# Mutating an antibody Fv against a Solirubrobacterales NUDIX domain-containing protein

The target is a NUDIX domain-containing protein from a Solirubrobacterales bacterium: MQSSVAFRRLAYRSAYALLRVYWFALRPPLSGVKCLLTDGDRVLLVRHTYGPRDWEIPGGGFKHDEDPASAARRETHEELGVWIEDWLDLGELPATMNHRAGALHCFQASVREPPIRIDPGELAVAKWFPRHELPPDVGRYVEPILDRAAIPTRSSRAACS

Starting Fv, with heavy chain (HC) and light chain (LC) each numbered sequentially: VH: QVHLQQSGAELLRPGTSVKMSCKASGYTFTNYFMGWTKQRPGHGLEWIGDIHPQIGVANYNEKFKGKATLTADKSSSTAYMQFSSLTSEDSAIYYCARRDFTSGFGRYYDYWGQGTSVTVSS VL: DIILTQDELSNPVTSGESVSISCRSSKSLLYVEGYTLLNWFLQRPGQSPQLLIYLASTRYSGVSDRFSGSGSGTDFTLEISRVKAEDVGVYYCQQLRGGLATFGGGTKLEIK

Backbone model:
Amino acid sequence: MQSSVAFRRLAYRSAYALLRVYWFALRPPLSGVKCLLTDGDRVLLVRHTYGPRDWEIPGGGFKHDEDPASAARRETHEELGVWIEDWLDLGELPATMNHRAGALHCFQASVREPPIRIDPGELAVAKWFPRHELPPDVGRYVEPILDRAAIPTRSSRAACS
Amino acid sequence: QVHLQQSGAELLRPGTSVKMSCKASGYTFTNYFMGWTKQRPGHGLEWIGDIHPQIGVANYNEKFKGKATLTADKSSSTAYMQFSSLTSEDSAIYYCARRDFTSGFGRYYDYWGQGTSVTVSS
Amino acid sequence: DIILTQDELSNPVTSGESVSISCRSSKSLLYVEGYTLLNWFLQRPGQSPQLLIYLASTRYSGVSDRFSGSGSGTDFTLEISRVKAEDVGVYYCQQLRGGLATFGGGTKLEIK
Repeated sequence: MQSSVAFRRLAYRSAYALLRVYWFALRPPLSGVKCLLTDGDRVLLVRHTYGPRDWEIPGGGFKHDEDPASAARRETHEELGVWIEDWLDLGELPATMNHRAGALHCFQASVREPPIRIDPGELAVAKWFPRHELPPDVGRYVEPILDRAAIPTRSSRAACS
Repeated sequence: QVHLQQSGAELLRPGTSVKMSCKASGYTFTNYFMGWTKQRPGHGLEWIGDIHPQIGVANYNEKFKGKATLTADKSSSTAYMQFSSLTSEDSAIYYCARRDFTSGFGRYYDYWGQGTSVTVSS
Repeated sequence: DIILTQDELSNPVTSGESVSISCRSSKSLLYVEGYTLLNWFLQRPGQSPQLLIYLASTRYSGVSDRFSGSGSGTDFTLEISRVKAEDVGVYYCQQLRGGLATFGGGTKLEIK
């Protein structure tokens, strides 16, 4: 139903706006996931329709009683239109965002030509970048997360196999 | 206790290949990158690359791409490095060392193997 | 590519003196949360390298407080107080920005 899609987009934007006020005013501990998708030597970065709009690794917060791996599956499905069952656990990264201190639960999935379909209510753009040719305005936790990941260097092997 | 045990010394002819090993014990092998470093006699340390042992994906110093091949065997907690097309300039000691990637912001090689001496006779 | 440059010490050091070893980076090593991603190693004669300092100034567990690291950005110093015979060897700085690693050329410490 087209109306249910439009309603979900509005709900996402409204929820984020309310959460920003909550985060600023009360400074609760940060709890969220980062979902790094890699395709060969490339990484997927996104810009949200809201917030500071730096290039970021996809992710989001938890729902009620949701474990981190379940949040990673759900967030990538909701934001990027793909369901990825198995995620490599990159561990927790200490973080401070929007006056909040906490941890980011980081995950990686290696994919090949995934059928990315962004949720335009939440994401303005999703783009693949070579690991070593990132755009200049990345979020401050992008590099530390990438340093935990297994990302091949651009391979001359592609010509051989 | 953390320990990295490297394979024994090698004496090889030019044009051949060598595969050396680094067996890890005392920690969870898949939680640390395994790095490899070359040291020629009378020279400094030169980073070759490292490998993510869970996935088997390696990063290489550009100088060693096509020369070095890094692999890892999770079931035996052993990392391997193969050098191809050996020349006298490959005569060196080769060290393995682990690198933490699961805690904090520290990035460092904290435990090193004893080194594998490779001699390529011309 | 990031290049690390280490100067040679001009003379052997007298036991008990303090010494400073420098390392300069061709690019900034500032990382995240104010940390700078530079490490220091000692390689004693006939031994494997040993980690001394990480994140420019943090001593690794079990390393003597006679070793201290300082600097940020591109210019770094390893200070060794009350130099002992066991400190003889070659000191290397190392960076790991961008998932790649580079060592400096090394600085040899000798005691006269």

All structures and outcomes here are model predictions, and none has been checked by experiment.

## Step 1: HC asparagine 59 to valine, HC glycine 104 to leucine

Looked at HC Val59 with HC Leu104 today. Predicted call: reduces binding.

HC Gly104, in CDR-H3, donates or accepts a backbone hydrogen bond with target Arg148. Leucine loses that bond and lies against target Leu93, Tyr141 and Pro144. The pose shifts, HC Phe105 leaves target Leu93 and Pro94, and HC His52 leaves target Ala150. New contacts with target Asp147 and Arg140 do not appear to compensate. Leucine may be competing for the surface HC Phe105 occupies, though HC Val59, which only grazes the target, could also contribute.

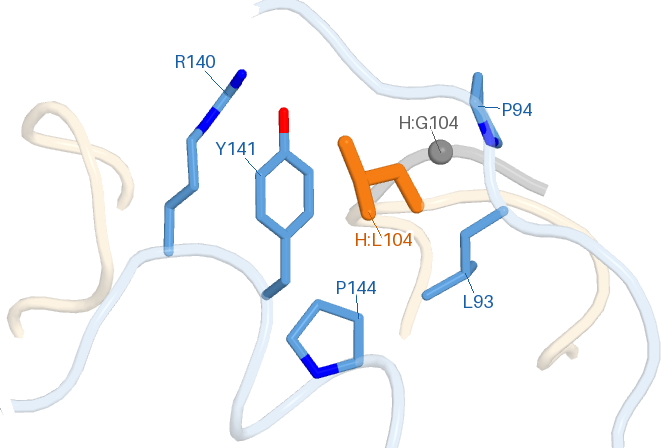
HC glycine 104 to leucine near target Leu93, Tyr141 and Pro144, with the old binder laid onto the new pose (old side chain gray, new orange, target blue). Each close-up shows one of several predicted models, with close polar atoms joined by dashes; the text goes by what most predictions agree on, which may be fewer bonds.

## Step 2: HC arginine 107 to glycine, LC glycine 98 to phenylalanine

With these mutations, the binder likely ranks alongside the best design so far, which is still the starting Fv.

HC Arg107, in CDR-H3, hydrogen-bonds to the backbone of target Pro144 and rests on Asp147, but sits near the like charge of target Arg148. Glycine gives up both the contacts and the repulsion. In CDR-L3, LC Phe98 keeps the backbone bond to target Glu143 and adds packing there. Gains and losses may cancel, and neither mutation is kept.

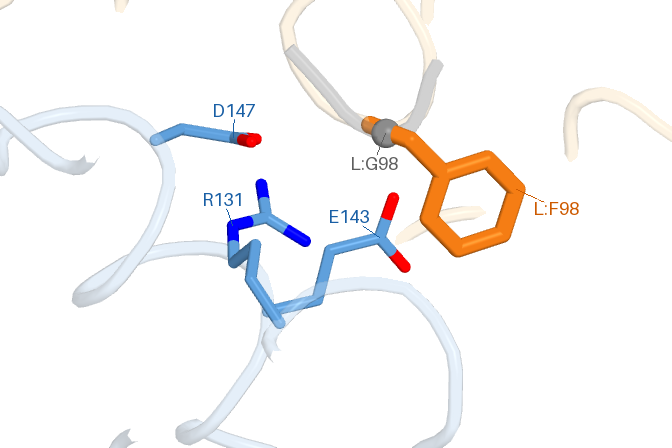
LC glycine 98 to phenylalanine, with target Arg131, Glu143 and Asp147.

## Step 3: HC asparagine 59 to tryptophan, LC arginine 97 to asparagine

In this variant, the bond with the target is predicted to be weaker than in the best design so far.

LC Arg97, in CDR-L3, forms a salt bridge with target Glu143, which a short, neutral asparagine cannot reproduce. HC Asn59, in CDR-H2, only brushes target Ile151 and Thr153, and tryptophan adds considerable bulk there. The variant has no reliable pose, so both explanations are inferences.

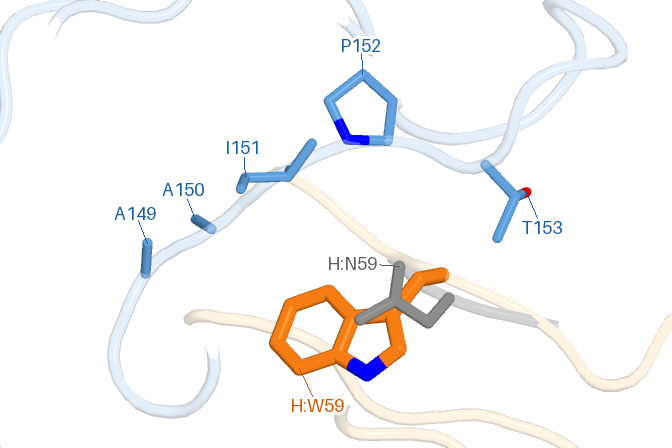
HC asparagine 59 to tryptophan, beside the target stretch from Ala149 to Thr153.

## Step 4: HC valine 57 to isoleucine, LC tyrosine 31 to arginine

Next come HC Ile57 and LC Arg31. Predicted call: reduces binding.

HC Val57 fits against the target loop at Ala150, Ile151 and Pro152. LC Tyr31, in CDR-L1, lays its ring on Glu143 and Pro144 of the target helix and hydrogen-bonds to Asp147. Arginine might seem suited to these acids, but it lacks the aromatic ring. Its loss is a plausible cost, although the pose is too uncertain to show new contacts.

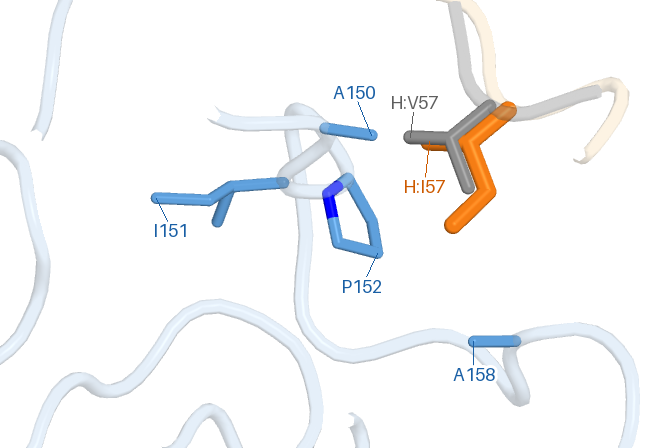
HC valine 57 to isoleucine, with target Ala150, Ile151 and Pro152.

## Step 5: HC isoleucine 55 to leucine, LC tyrosine 31 to arginine

With this pair, the binder likely ranks far below the best design so far.

HC Ile55, in CDR-H2, spans target Leu88 on a strand and Ala150 on the loop. Leucine is similarly hydrophobic but branches at a different carbon. No dependable pose emerges. Since step 4 shares LC Arg31, the larger drop suggests that, in this background, HC Leu55 is less well tolerated than HC Ile57.

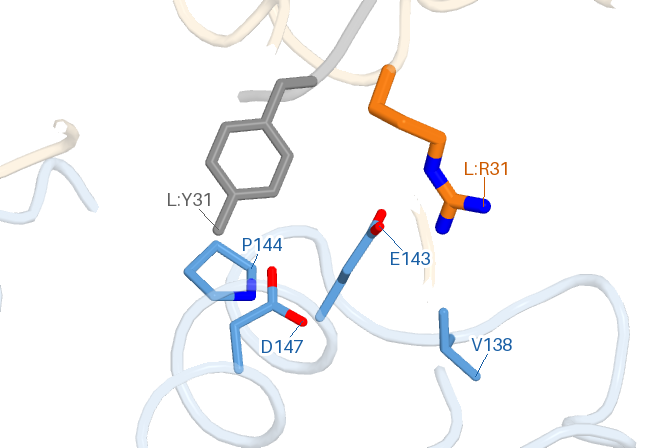
LC tyrosine 31 to arginine near target Glu143, Pro144 and Asp147, with the variant laid onto the earlier design's pose.

## Step 6: HC arginine 107 to phenylalanine, LC tyrosine 31 to threonine

In this variant, the modelled bond with the target is much weaker than in the best design so far.

Both original residues touch target Pro144 and Asp147. Phenylalanine has no side-chain hydrogen-bond donor, and threonine keeps a hydroxyl but has little of tyrosine's reach. The binder cannot be placed with confidence. Step 2 tolerates losing HC Arg107, so suspicion falls on the missing tyrosine or the added phenyl ring.

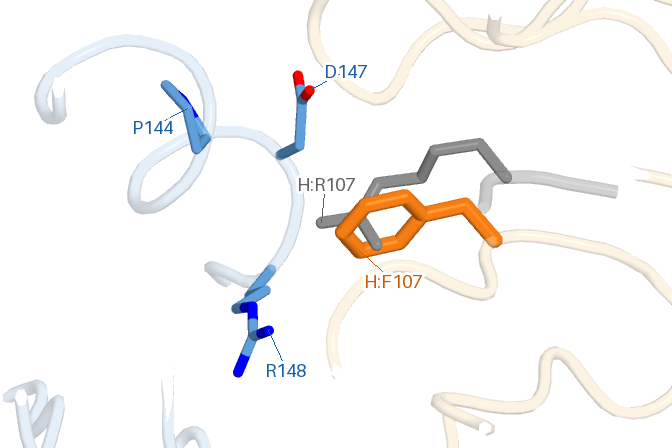
HC arginine 107 to phenylalanine, with target Pro144, Asp147 and Arg148.

## Step 7: HC phenylalanine 105 to threonine, LC leucine 100 to valine

Looked at HC Thr105 with LC Val100. Predicted call: greatly reduces binding.

HC Phe105, in CDR-H3, covers a hydrophobic patch formed by target strand residues Leu93 and Pro94 and helix residues Tyr141 and Pro144. Small, polar threonine is unlikely to fill it. LC Leu100 has no lasting target contact, making the lost ring the likelier cause, but the variant gives no trustworthy pose to confirm this.

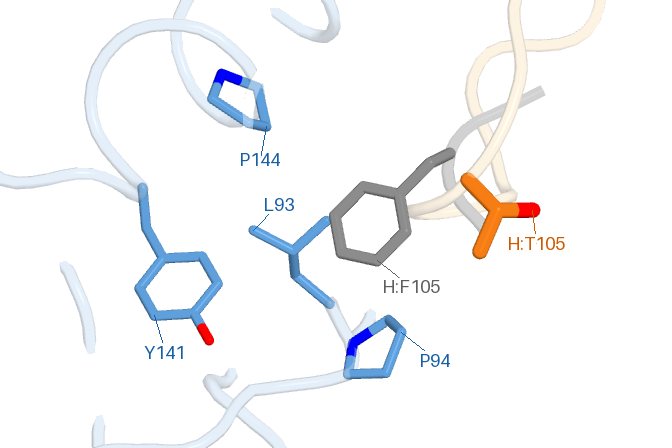
HC phenylalanine 105 to threonine near target Leu93, Pro94, Tyr141 and Pro144, with the variant laid onto the earlier design's pose.

## Step 8: HC isoleucine 55 to valine, HC alanine 58 to leucine

With these two CDR-H2 mutations, the binder likely ranks far below the best design so far.

Valine shortens the side chain that reaches target Leu88 and Ala150. Leucine enlarges a position that only skims target Pro152 and Thr153. Either could disturb how CDR-H2 sits, but the pose is unresolved and the contacts do not explain so large a drop.

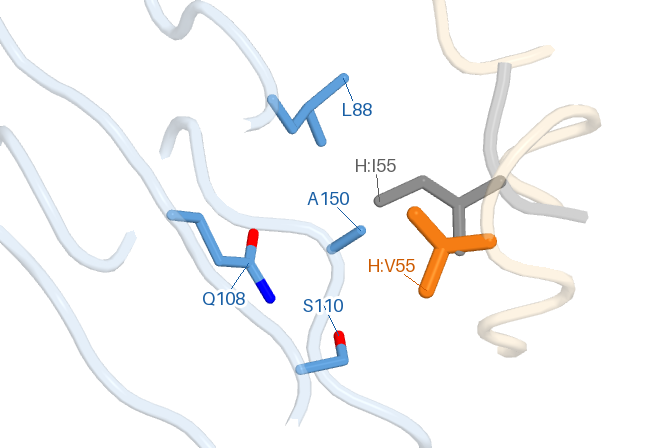
HC isoleucine 55 to valine, with target Leu88, Gln108, Ser110 and Ala150.

## Step 9: LC glutamate 33 to glycine, LC arginine 97 to tyrosine

In this variant, the bond with the target is expected to be far weaker than in the best design so far.

LC Glu33, in CDR-L1, rests against target Tyr141 and hydrogen-bonds to it. Glycine removes that side chain, while tyrosine at LC 97 removes the charge paired with target Glu143. No reliable pose remains, perhaps because two polar anchors on the helix go at once.

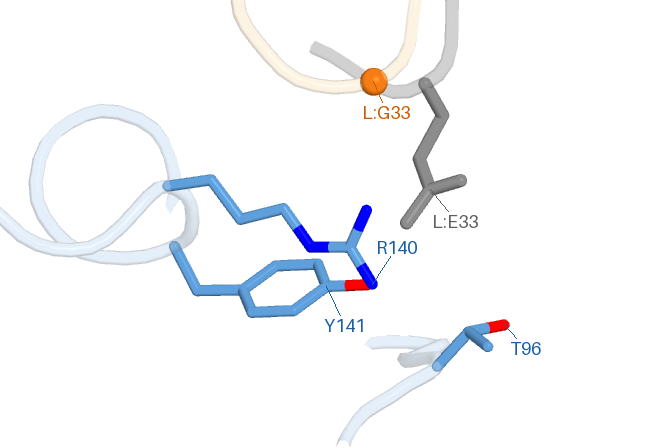
LC glutamate 33 to glycine near target Thr96, Arg140 and Tyr141, with the variant laid onto the earlier design's pose.

## Step 10: HC phenylalanine 33 to valine, LC glycine 99 to asparagine

Looked at HC Val33 with LC Asn99 today. Predicted call: enhances binding.

LC Gly99, in CDR-L3, hardly reaches the target. Asparagine packs against target Asp147 and hydrogen-bonds to its backbone, a good use for an amide near the end of a helix. In CDR-H1, HC Phe33 only grazes the target, and valine makes no steady contact.

Elsewhere, HC Thr102 gains target Leu90 and Arg148, and LC Glu33 forms a salt bridge with target Arg140. HC Ile55 loses target Leu88, and LC Gly98 loses its bond to target Glu143. The mutations' separate effects are unknown, and both are carried forward in the new best design so far.

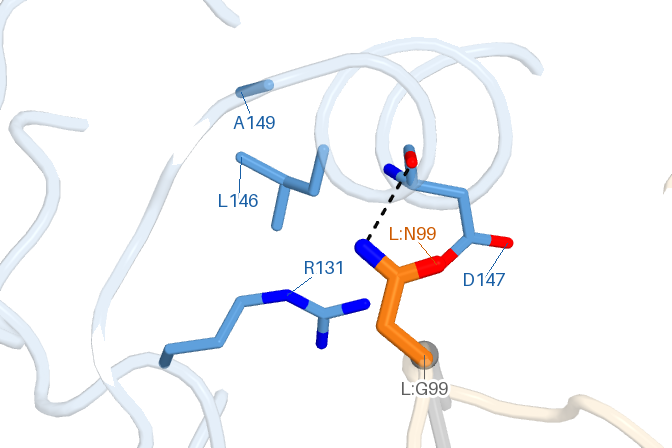
LC glycine 99 to asparagine, with target Arg131, Leu146, Asp147 and Ala149.

## Step 11: LC tyrosine 31 to alanine, LC asparagine 99 to proline

With these mutations, the binder likely ranks far below the best design so far.

Both original side chains engage target Asp147. Alanine removes the tyrosine's ring and hydroxyl, while proline cannot donate a hydrogen bond and constrains the CDR-L3 backbone. The pose becomes uncertain, consistent with the light chain losing its hold on the helix.

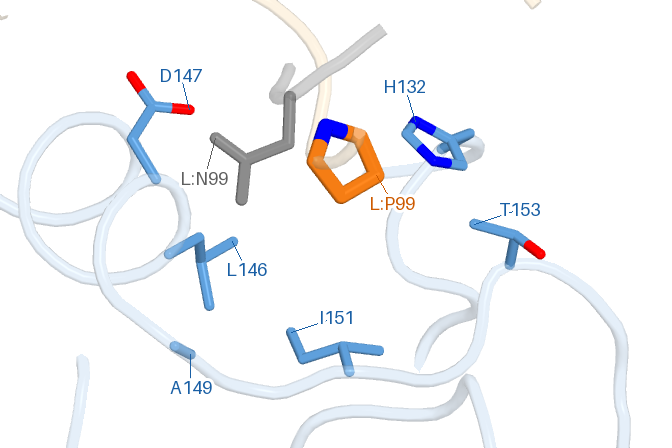
LC asparagine 99 to proline, with target Leu146, Asp147, Ala149 and Ile151.

## Step 12: HC phenylalanine 101 to glycine, LC tyrosine 31 to aspartate

In this variant, the predicted bond with the target is much weaker than in the best design so far.

HC Phe101 now only lightly touches target Asp89, Leu90 and Arg148, though glycine could loosen CDR-H3. LC Asp31 trades the ring for a negative charge facing target Glu143 and Asp147, which probably repel it. As with every other replacement of LC Tyr31, no convincing pose is found.

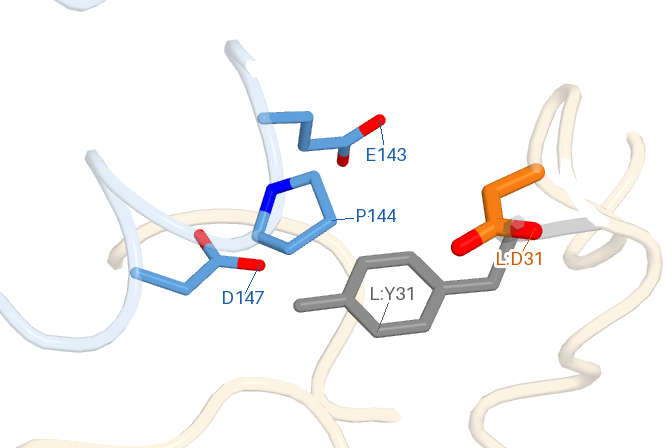
LC tyrosine 31 to aspartate near target Glu143, Pro144 and Asp147, with the variant laid onto the earlier design's pose.

## Step 13: HC threonine 102 to leucine, LC glycine 98 to glutamine

Next come HC Leu102 and LC Gln98. Predicted call: reduces binding.

In CDR-H3, leucine preserves threonine's packing on target Leu90 and its backbone bond to Arg148. Glutamine turns a marginal position into one that packs on target Arg131 and His132 and hydrogen-bonds to the histidine. HC Ile55 regains target Leu88, while framework residue HC Lys65 loses target Thr153. These contacts do not account for the decline, and both mutations are dropped.

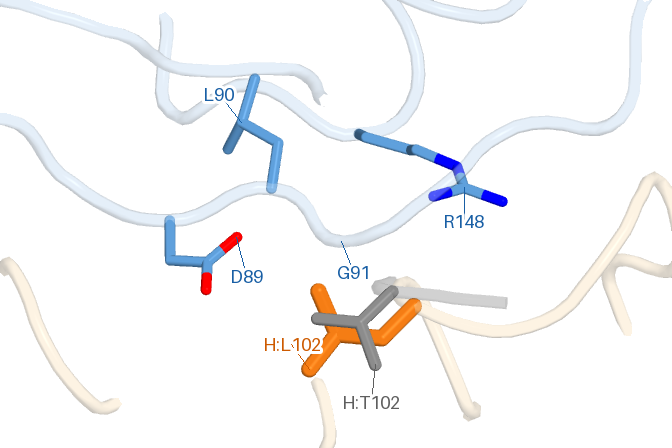
HC threonine 102 to leucine, with target Asp89, Leu90, Gly91 and Arg148.

## Step 14: HC phenylalanine 105 to tryptophan, HC arginine 107 to isoleucine

With this pair, the binder likely ranks far above the best design so far.

HC Phe105 at this stage touches target Leu93, Pro94 and Pro144. Tryptophan keeps these and extends to Tyr141, Ile145 and Arg148. Its indole NH can donate a hydrogen bond, and one appears to the backbone of target Pro94, while its own backbone bonds to target Arg148.

HC Ile107 gives up arginine's bond to the backbone of target Asp147, but packs on both Asp147 and Arg148 without bringing a positive charge. HC Asn59 gains target Pro152 and Thr153, HC Ile55 trades target Ala150 for Leu88, and HC Lys65 and HC Thr102 lose some packing. Fuller coverage of the hydrophobic patch is a plausible explanation, but neither mutation is tried alone. Both are kept.

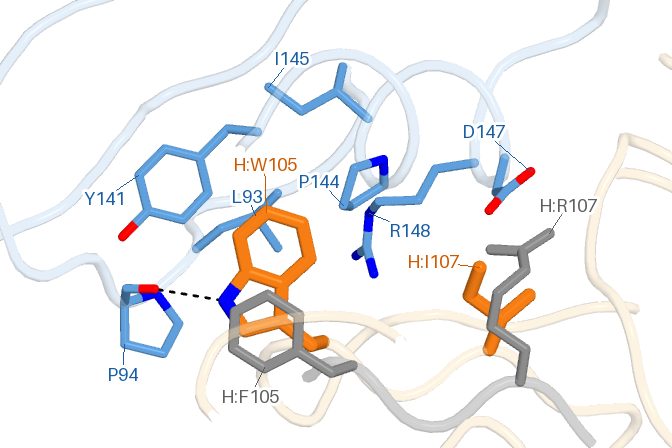
HC phenylalanine 105 to tryptophan and HC arginine 107 to isoleucine, with target Leu93, Pro94, Tyr141, Pro144, Ile145, Asp147 and Arg148.

## The resulting design

The step 14 variant is the best overall, carrying HC Val33, HC Trp105, HC Ile107 and LC Asn99. It has a confidently modelled interface and is predicted to bind far better than the start.

Final sequence: VH: QVHLQQSGAELLRPGTSVKMSCKASGYTFTNYVMGWTKQRPGHGLEWIGDIHPQIGVANYNEKFKGKATLTADKSSSTAYMQFSSLTSEDSAIYYCARRDFTSGWGIYYDYWGQGTSVTVSS VL: DIILTQDELSNPVTSGESVSISCRSSKSLLYVEGYTLLNWFLQRPGQSPQLLIYLASTRYSGVSDRFSGSGSGTDFTLEISRVKAEDVGVYYCQQLRGNLATFGGGTKLEIK

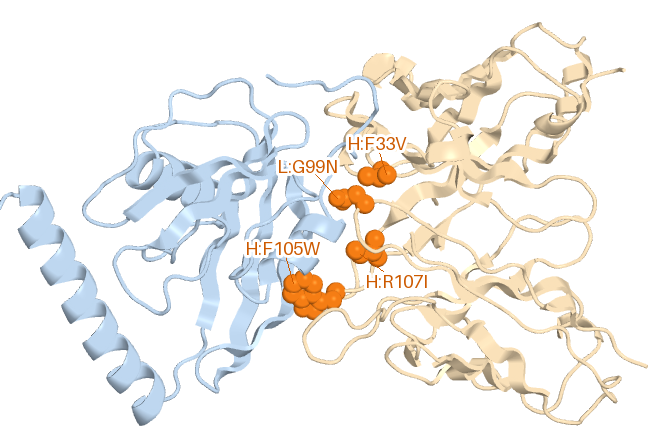
The whole final complex, with the target pale blue, the binder pale orange and side chains that differ from the start as orange spheres.

## What this target wants from a binder

The predictions favor a large aromatic at HC 105, tryptophan being the best tried, to fill the patch between the target's Leu93–Pro94 strand and its Tyr141–Arg148 helix. They favor hydrogen bonds from the CDR-H3 backbone to target Arg148, with glycine at HC 104 and neutral, aliphatic isoleucine at HC 107.

On the light chain, they favor LC Tyr31 against target Pro144 and Asp147, and LC Glu33 bonding to target Tyr141 and Thr96. LC Arg97 supplies a positive charge for the acidic helix, finally pairing with target Asp147. The amide of LC Asn99 reaches target Arg131 and the backbone of Leu146 and Ala149. In CDR-H2, HC Ile55 and HC Val57 provide hydrophobic contact with target Leu88 and the Ala150–Pro152 loop, while HC Asn59 bonds to the target backbone nearby.

The predictions argue against replacing LC Tyr31, neutralizing LC Arg97, shrinking HC 105, crowding HC 104 or reshaping CDR-H2. Because every mutation comes paired with another, these preferences are inferences, and extra contacts alone do not guarantee better predicted binding.